Biochemist: Which surface of the target does this binder cover? The target is a DUF3793 domain-containing protein, or possibly one domain of it, from an unclassified Candidatus Epulonipiscium, and the minibinder has 73 residues.

Target sequence: MLASEIKNLMKYFPNNNLICEKAGTIISGVKSLEILNVDSSTYAILSGLNLPIEIRFVRPVGSNVQIIMYNPQTLNELLLSDNRINYLRELSYPEHYYLESYINTLIENINSSKTFPHEIGFFIGYTMKDVLAYMGIEDSPYVKTLGWNMYGDTTESEKLYYKILDVKNQIKFILNCTTMSA

Starting binder: MEEEYLEGLDEEEKEELEELKKLLKKAYQDDDLEFFDLMMLAKEYLKKKGKSEDYYKFLYDYFQDNLVVVKDE

In silico complex, binder last:
């Protein structure tokens, strides 16, 4: 399943392994959301594909565009976990939870703020402990950076990091095997 | 905006900023860190160095607008 989706992406992005890896990571669900800047043709291609992920326009960035890619199933599960909705309500997100309304609010906040809304950390898929500490909501000491900033007891954070790394390595392997077959 | 932030920096601080820009851009392009992760790392680095919040906001604005997923070329 992941391999077939990566091969499909490579048909449209034969010279852009990085976009295939980033989209593949979201397709796998090991990360629920990513924000990135791409050129207009990349955005048009991604938006036109029938992928098991959603592509949303955020804003223009010079001659490029900023987009969000998210896995609707895993992101919905993530937002319903770890009391994330209550933290987002404190940031004036809608009282009634609906995934699309929360994505709309995130995009609106990106567009209306002079600084990037750091609450995007609730959407990405990292451990809640690390997100809360990074935002200054909880007082946990910084310990190390391994993929992201890890705070306090890093046991669960490191397990998640290695799970993400394993998926990324699987995608890189698929990309290399497909390239060698062509 | 870059010029505004740079007015208050001495030559050592300007060199540090340019080296940090290069490091973060390379980390992003090599797919070692994602954009949000880069900014989290930069925040801790700048805090350790005793830099003001304005330094972080400048880097955030710069990278928000200047990191692009580029094709293999």
């Amino acid at each position: 399943m992941l391999a077939s989706e990566i091969k499909n992406l490579m048909k449209y992005f034969p010279n852009n392994n990085l976009i295939c890896e980033k989209a593949g990571t979201i397709i796998s669900g090991v990360k629920s959301l990513e924000i990135l800047n791409v050129d207009s043709s990349t955005y048009a291609i991604l938006s036109g594909l029938n992928l098991p992920i959603e592509i949303r326009f955020v804003r223009p960035v010079g001659s490029n565009v900023q987009i969000i890619m998210y896995n609707p199933q895993t992101l919905n599960e993530l937002l319903l976990s770890d009391n994330r909705i209550n933290y987002l309500r404190e940031l004036s997100y809608p009282e009634h939870y609906y995934l699309e309304s929360y994505i709309n609010t995130l995009i609106e906040n990106i567009n209306s703020s002079k600084t990037f809304p750091h609450e995007i950390g609730f959407f990405i898929g990292y451990t809640m402990k690390d997100v809360l500490a990074y935002m200054g909501i909880e007082d946990s000491p910084y310990v190390k950076t391994l993929g992201w900033n890890m705070y306090g007891d890093t046991t669960e954070s490191e397990k998640l990091y290695y799970k993400i790394l394993d998926v990324k390595n699987q995608i890189k392997f698929i990309l290399n095997c497909t390239t060698m077959s062509a | 905006m870059e010029e505004e932030y740079l007015e208050g920096l001495d030559e050592e601080e300007k060199e540090e900023l340019e080296e940090l820009k290069k490091l973060l851009k390379k980390a992003y392009q090599d797919d070692d860190l994602e954009f949000f992760d880069l900014m989290m790392l930069a925040k801790e680095y700048l805090k350790k160095k005793g830099k003001s919040e304005d330094y972080y906001k400048f880097l955030y604005d710069y990278f928000q607008d200047n990191l692009v997923v580029v094709k293999d070329e």

Structural biologist: The binder's third and fourth helices cover a hydrophobic patch around target F116, I120, I124 and Y134. A loop faces the target's K22, K31 and K168, and the tail runs along the strand carrying target N37. Every structure and every gain, loss or tie we discuss is a computational estimate, not a measurement.

Biochemist: Call the best design so far the template. Imagine a variant differing from it by Y28L, Y56F, Y60N and D72G. How would its affinity compare?

Structural biologist: Lower, by prediction. In the template, binder Y56 hydrogen-bonds to target Y134, Y60 rests on T115 and F116, D72 bonds to N15 and N17, and Y28 only grazes the surface. The variant has no reliable pose, so I cannot single out a cause.

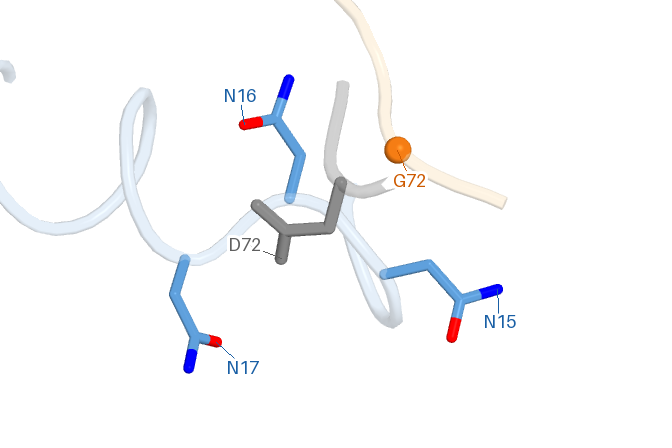
D72G near target N15, N16 and N17, with the old side chain gray, the new one orange and target residues blue. Each close-up shows one of several predicted models, with close polar atoms joined by dashes; the text counts only contacts that most of the models share.

Biochemist: Does E34D, in the binder's loop, strengthen binding?

Structural biologist: Yes, the predicted gain is large. The glutamate forms salt bridges with target K22, K31 and K168, but lies near the target's own E34. Aspartate keeps K22 and K31, and that like-charged neighbor, while binder Y28 and M40 gain packing on target K22 and W148. Perhaps the shorter acid lets the binder seat better. This becomes the template.

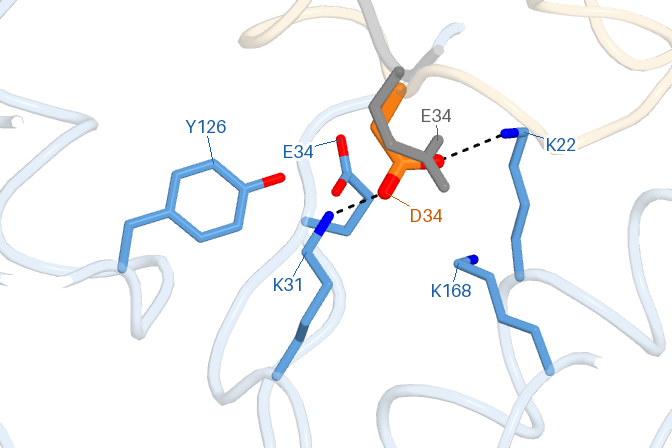
Binder E34D with target K22, K31, E34 and K168.

Biochemist: Would L41M, in helix 3, tighten or loosen the grip?

Structural biologist: Loosen it, in the model. Both side chains lie against target T145, so the contacts don't explain the loss. Methionine's extra flexibility may be a cost.

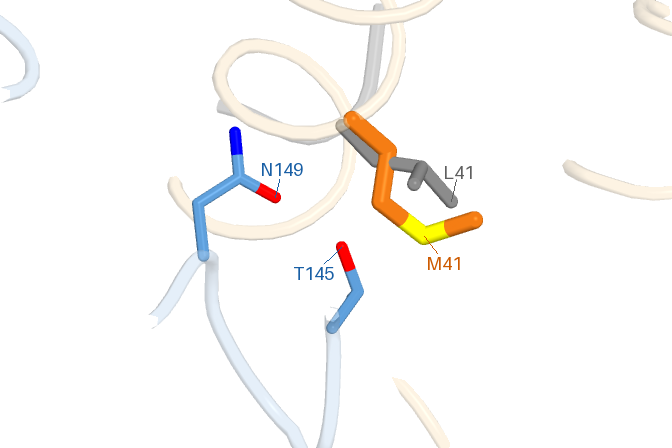
L41M beside target T145 and N149.

Biochemist: Suppose the only edit is D30E, in helix 2. How does affinity compare?

Structural biologist: It is predicted to fall. Binder D30 has a backbone hydrogen bond with target K172, whereas glutamate makes no lasting contact, and Y28 slips off target K22. The charge is unchanged, which suggests that geometry matters here.

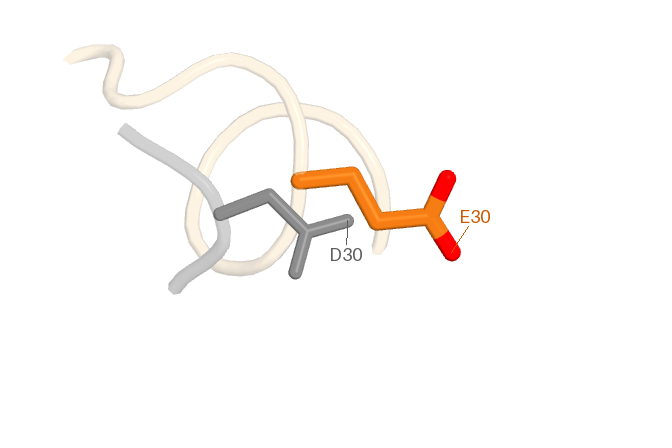
D30E, with the old binder laid onto the new pose and no target residue near enough to draw.

Biochemist: Do F36L and D65S strengthen binding?

Structural biologist: No, predicted binding gets much weaker. Binder F36 fills the hydrophobic patch, touching target F116, I120, I124 and Y134 among others, while D65 only brushes V61. Disturbing that packing is a plausible cause, but the variant cannot be placed confidently and neither edit is isolated.

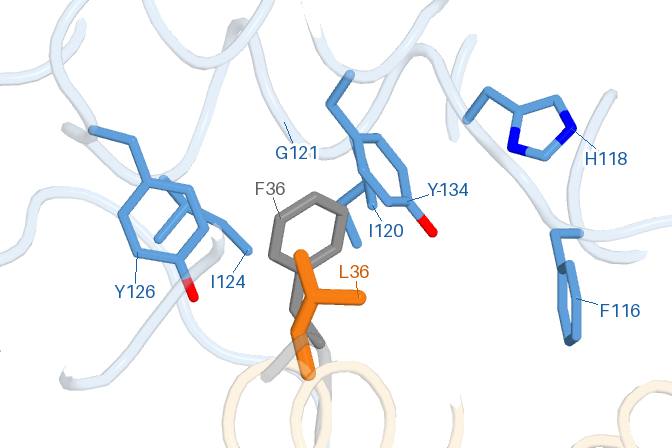
F36L amid target F116, I120, I124, Y126 and Y134.

Biochemist: Would Y28I with Q29V tighten or loosen the grip?

Structural biologist: Loosen it greatly, the prediction says. Binder Y28 lies against target K22 and Q29 skims L18; neither replacement keeps steady contact. Both are beta-branched, which may also unsettle helix 2.

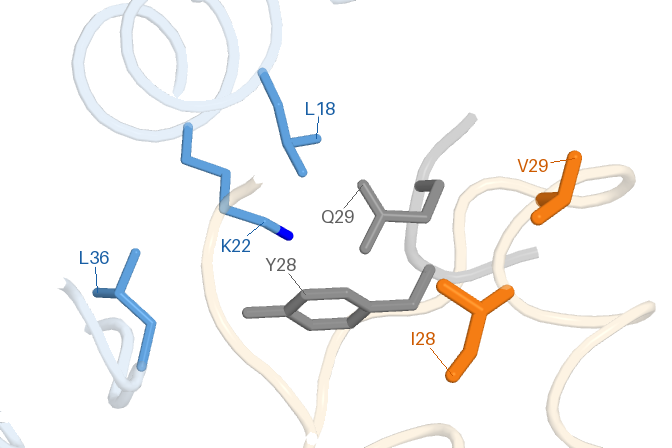
Y28I and Q29V near target L18, K22 and L36.

Biochemist: Picture the template with K43R and Y56F. What happens to affinity?

Structural biologist: Computed affinity drops sharply. Arginine keeps the lysine's bond to the backbone of target Y134 but shifts its packing to H118. Phenylalanine lacks the hydroxyl that binder Y56 offers to H118, and moves onto F116. Binder M40 also leaves target W148 and N149. The missing hydroxyl is a suspect, though unproven.

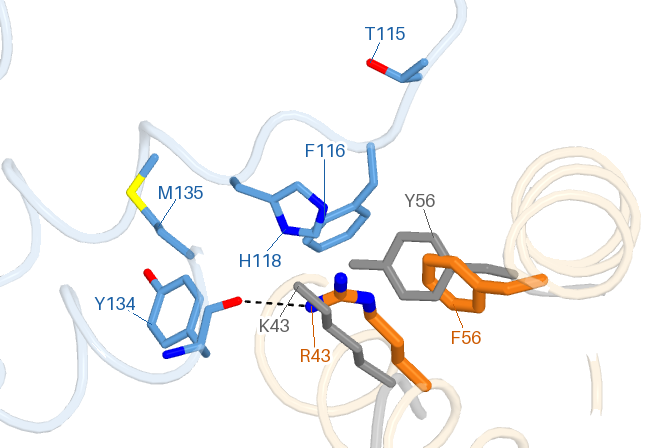
K43R and Y56F with target F116, H118 and Y134.

Biochemist: Do Y60F and V69Y strengthen binding?

Structural biologist: No, they are expected to weaken it greatly, and no dependable pose emerges. In the template, binder Y60 hydrogen-bonds to target R59, which phenylalanine cannot do. V69, in the tail, nestles among target L18, I19, L36 and V38 and pairs its backbone with N37. Tyrosine may be too bulky there.

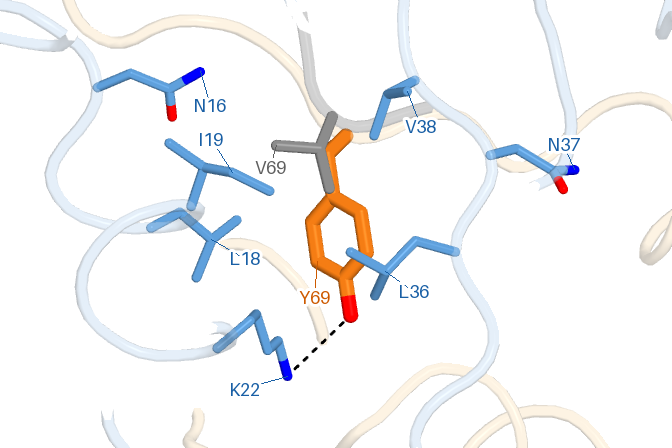
V69Y among target L18, I19, L36, N37 and V38.

Biochemist: Would D31E, E44R, Y56W and V69I together tighten or loosen the grip?

Structural biologist: Loosen it considerably, as modelled. Binder position 31 loses its salt bridges to target K22 and K168. R44 bonds to target Y142 instead of Y151, W56 scarcely reaches H118, and I69 keeps the backbone pairing but loses I19 and V38. Each replacement is larger, and any could contribute.

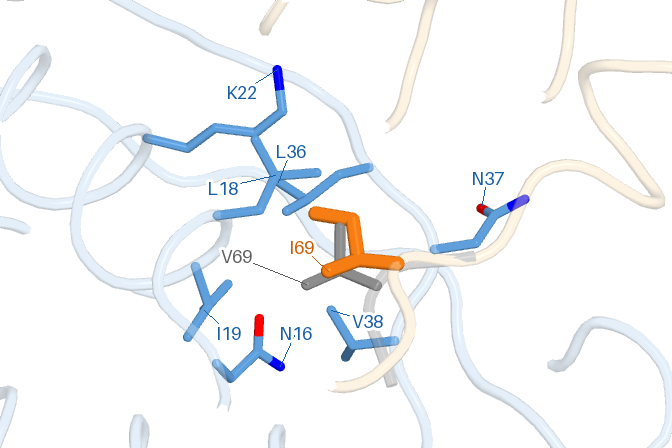
V69I with target L18, I19, K22, L36, N37 and V38.

Biochemist: Imagine Q64L alone, in helix 4. How would affinity compare?

Structural biologist: Roughly unchanged, by prediction. Leucine gives up the side-chain bond to target Q66, but has backbone bonds with N37 and Q66 and packs against F116. The trade seems even, and the template stays.

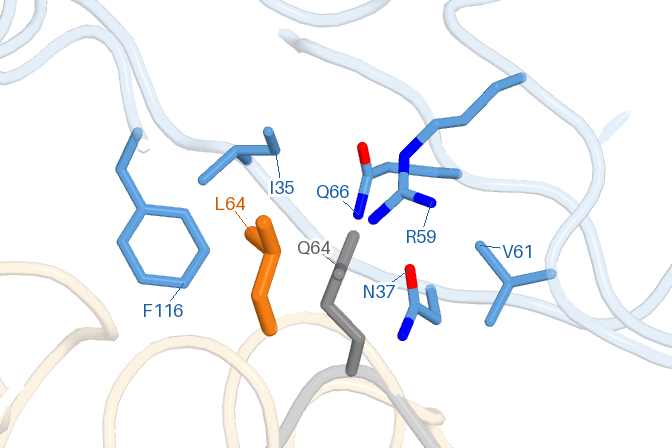
Q64L near target N37, Q66 and F116.

Biochemist: Do Q29M, M39L, E44D and D65N strengthen binding?

Structural biologist: No, predicted binding stays about the same. Binder positions 29 and 65 remain marginal, and L39 touches target F116 as methionine does. The shorter D44 reaches target N149 rather than Y142 and Y151. These positions appear tolerant, unless effects cancel.

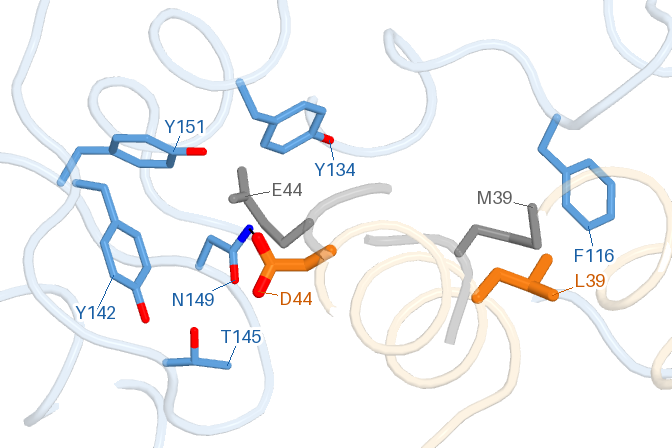
E44D and M39L with target F116, Y142, N149 and Y151.

Biochemist: Would F36A with K43R tighten or loosen the grip?

Structural biologist: Tighten it, in the prediction. Alanine keeps only target F116 and I124 from the ring's packing, and gains a backbone bond with target E34. R43 leaves target Y134 to hydrogen-bond and pack with H118, and binder D31 gains packing on K22 and K168. So the ring at 36 is dispensable here, and its loss alone may not explain the F36L variant. K43R also appears in a losing variant, so context evidently matters. Both edits enter the template.

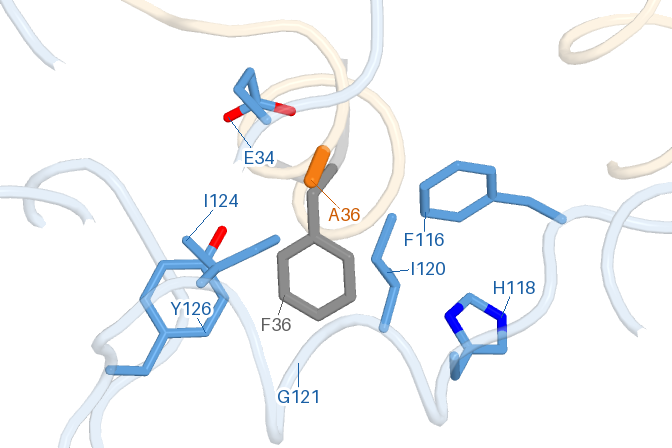
F36A with target E34, F116, I120 and I124.

Biochemist: Take that template with E44H and K47R. How does affinity compare?

Structural biologist: Predicted affinity is comparable. Histidine keeps the glutamate's packing on target N149 and adds Y142, while R47 merely grazes Y134, where lysine has no stable contact. These additions seem to count for little, and neither is kept.

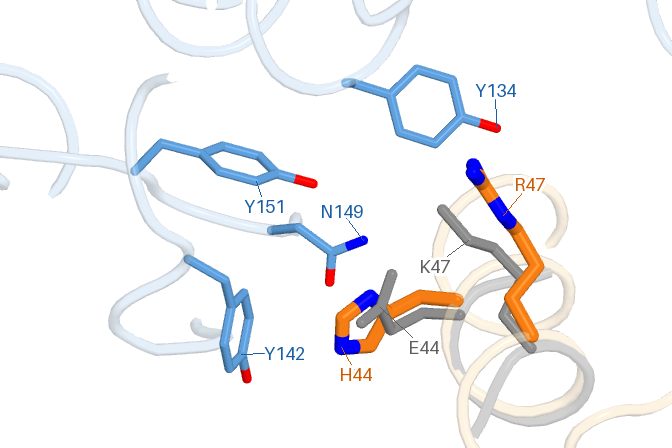
E44H and K47R near target Y134, Y142 and N149.

Biochemist: Do M40F, K47R, K57E and Q64N strengthen binding?

Structural biologist: Yes, binding is computed to strengthen. Binder M40 touches target Y126 and Y134; phenylalanine adds F116, H118, I120 and G121, plausibly using room vacated by F36A. E57 adds packing on target K114, whose charge suits an acid. N64 bonds to target N37 and Q66 but loses R59, and position 47 stays out of contact. The ring is an attractive explanation, but the edits come together, and all are carried forward.

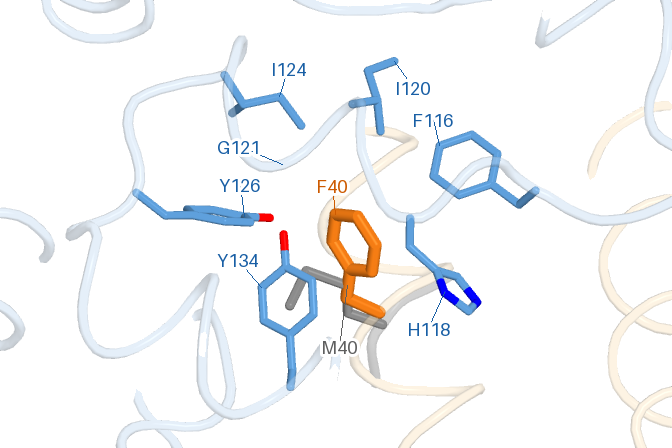
M40F amid target F116, H118, I120, G121, Y126 and Y134.

Biochemist: Would L6I and K71E tighten or loosen the grip?

Structural biologist: Likely neither, going by the prediction. Binder position 6 makes no sustained contact either way. Glutamate at 71 loses a backbone bond with target D39 and only skims N15, N16 and D39, apparently at little cost. The template stands.

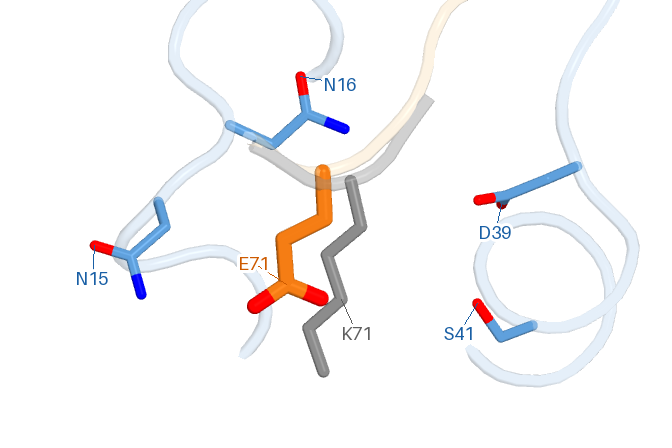
K71E near target N15, N16 and D39.

Biochemist: Which design is best overall?

Structural biologist: The one carrying E34D, F36A, M40F, K43R, K47R, K57E and Q64N. It is predicted to bind far better than the start, with a confidently modelled interface.

Final binder: MEEEYLEGLDEEEKEELEELKKLLKKAYQDDDLDFADLMFLAREYLRKKGKSEDYYEFLYDYFNDNLVVVKDE

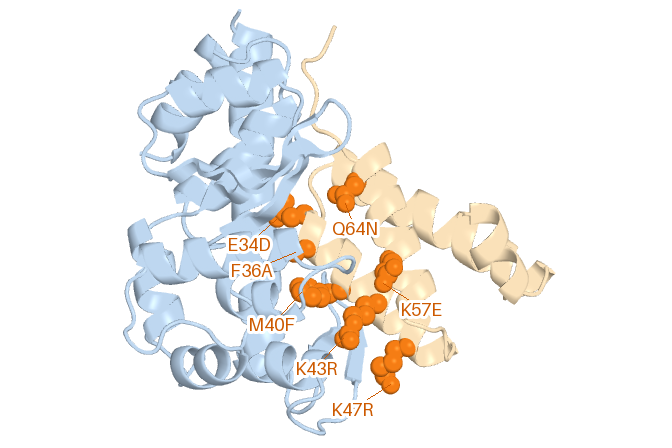
The final complex, with the target pale blue, the binder pale orange and side chains that differ from the start as orange spheres.

Biochemist: What does this target want from a binder?

Structural biologist: The predictions favor short acids at binder positions 30 to 34 wherever the final design has them, facing target K22, K31, K168 and K172. Aspartate at 34 is the clearest single gain. At the hydrophobic patch they favor phenylalanine at 40 alongside alanine at 36, with leucine at 41 and arginine at 43 reaching target H118. They also favor keeping tyrosines at 28, 56 and 60, and a compact valine at 69, where the tail pairs with the target's strand, though that evidence comes from combined edits. Positions 44, 47, 64 and 71 look more forgiving. Avoid lengthening the loop's aspartates, putting methionine at 41, beta-branching at 28 and 29 together, or adding bulk at 69.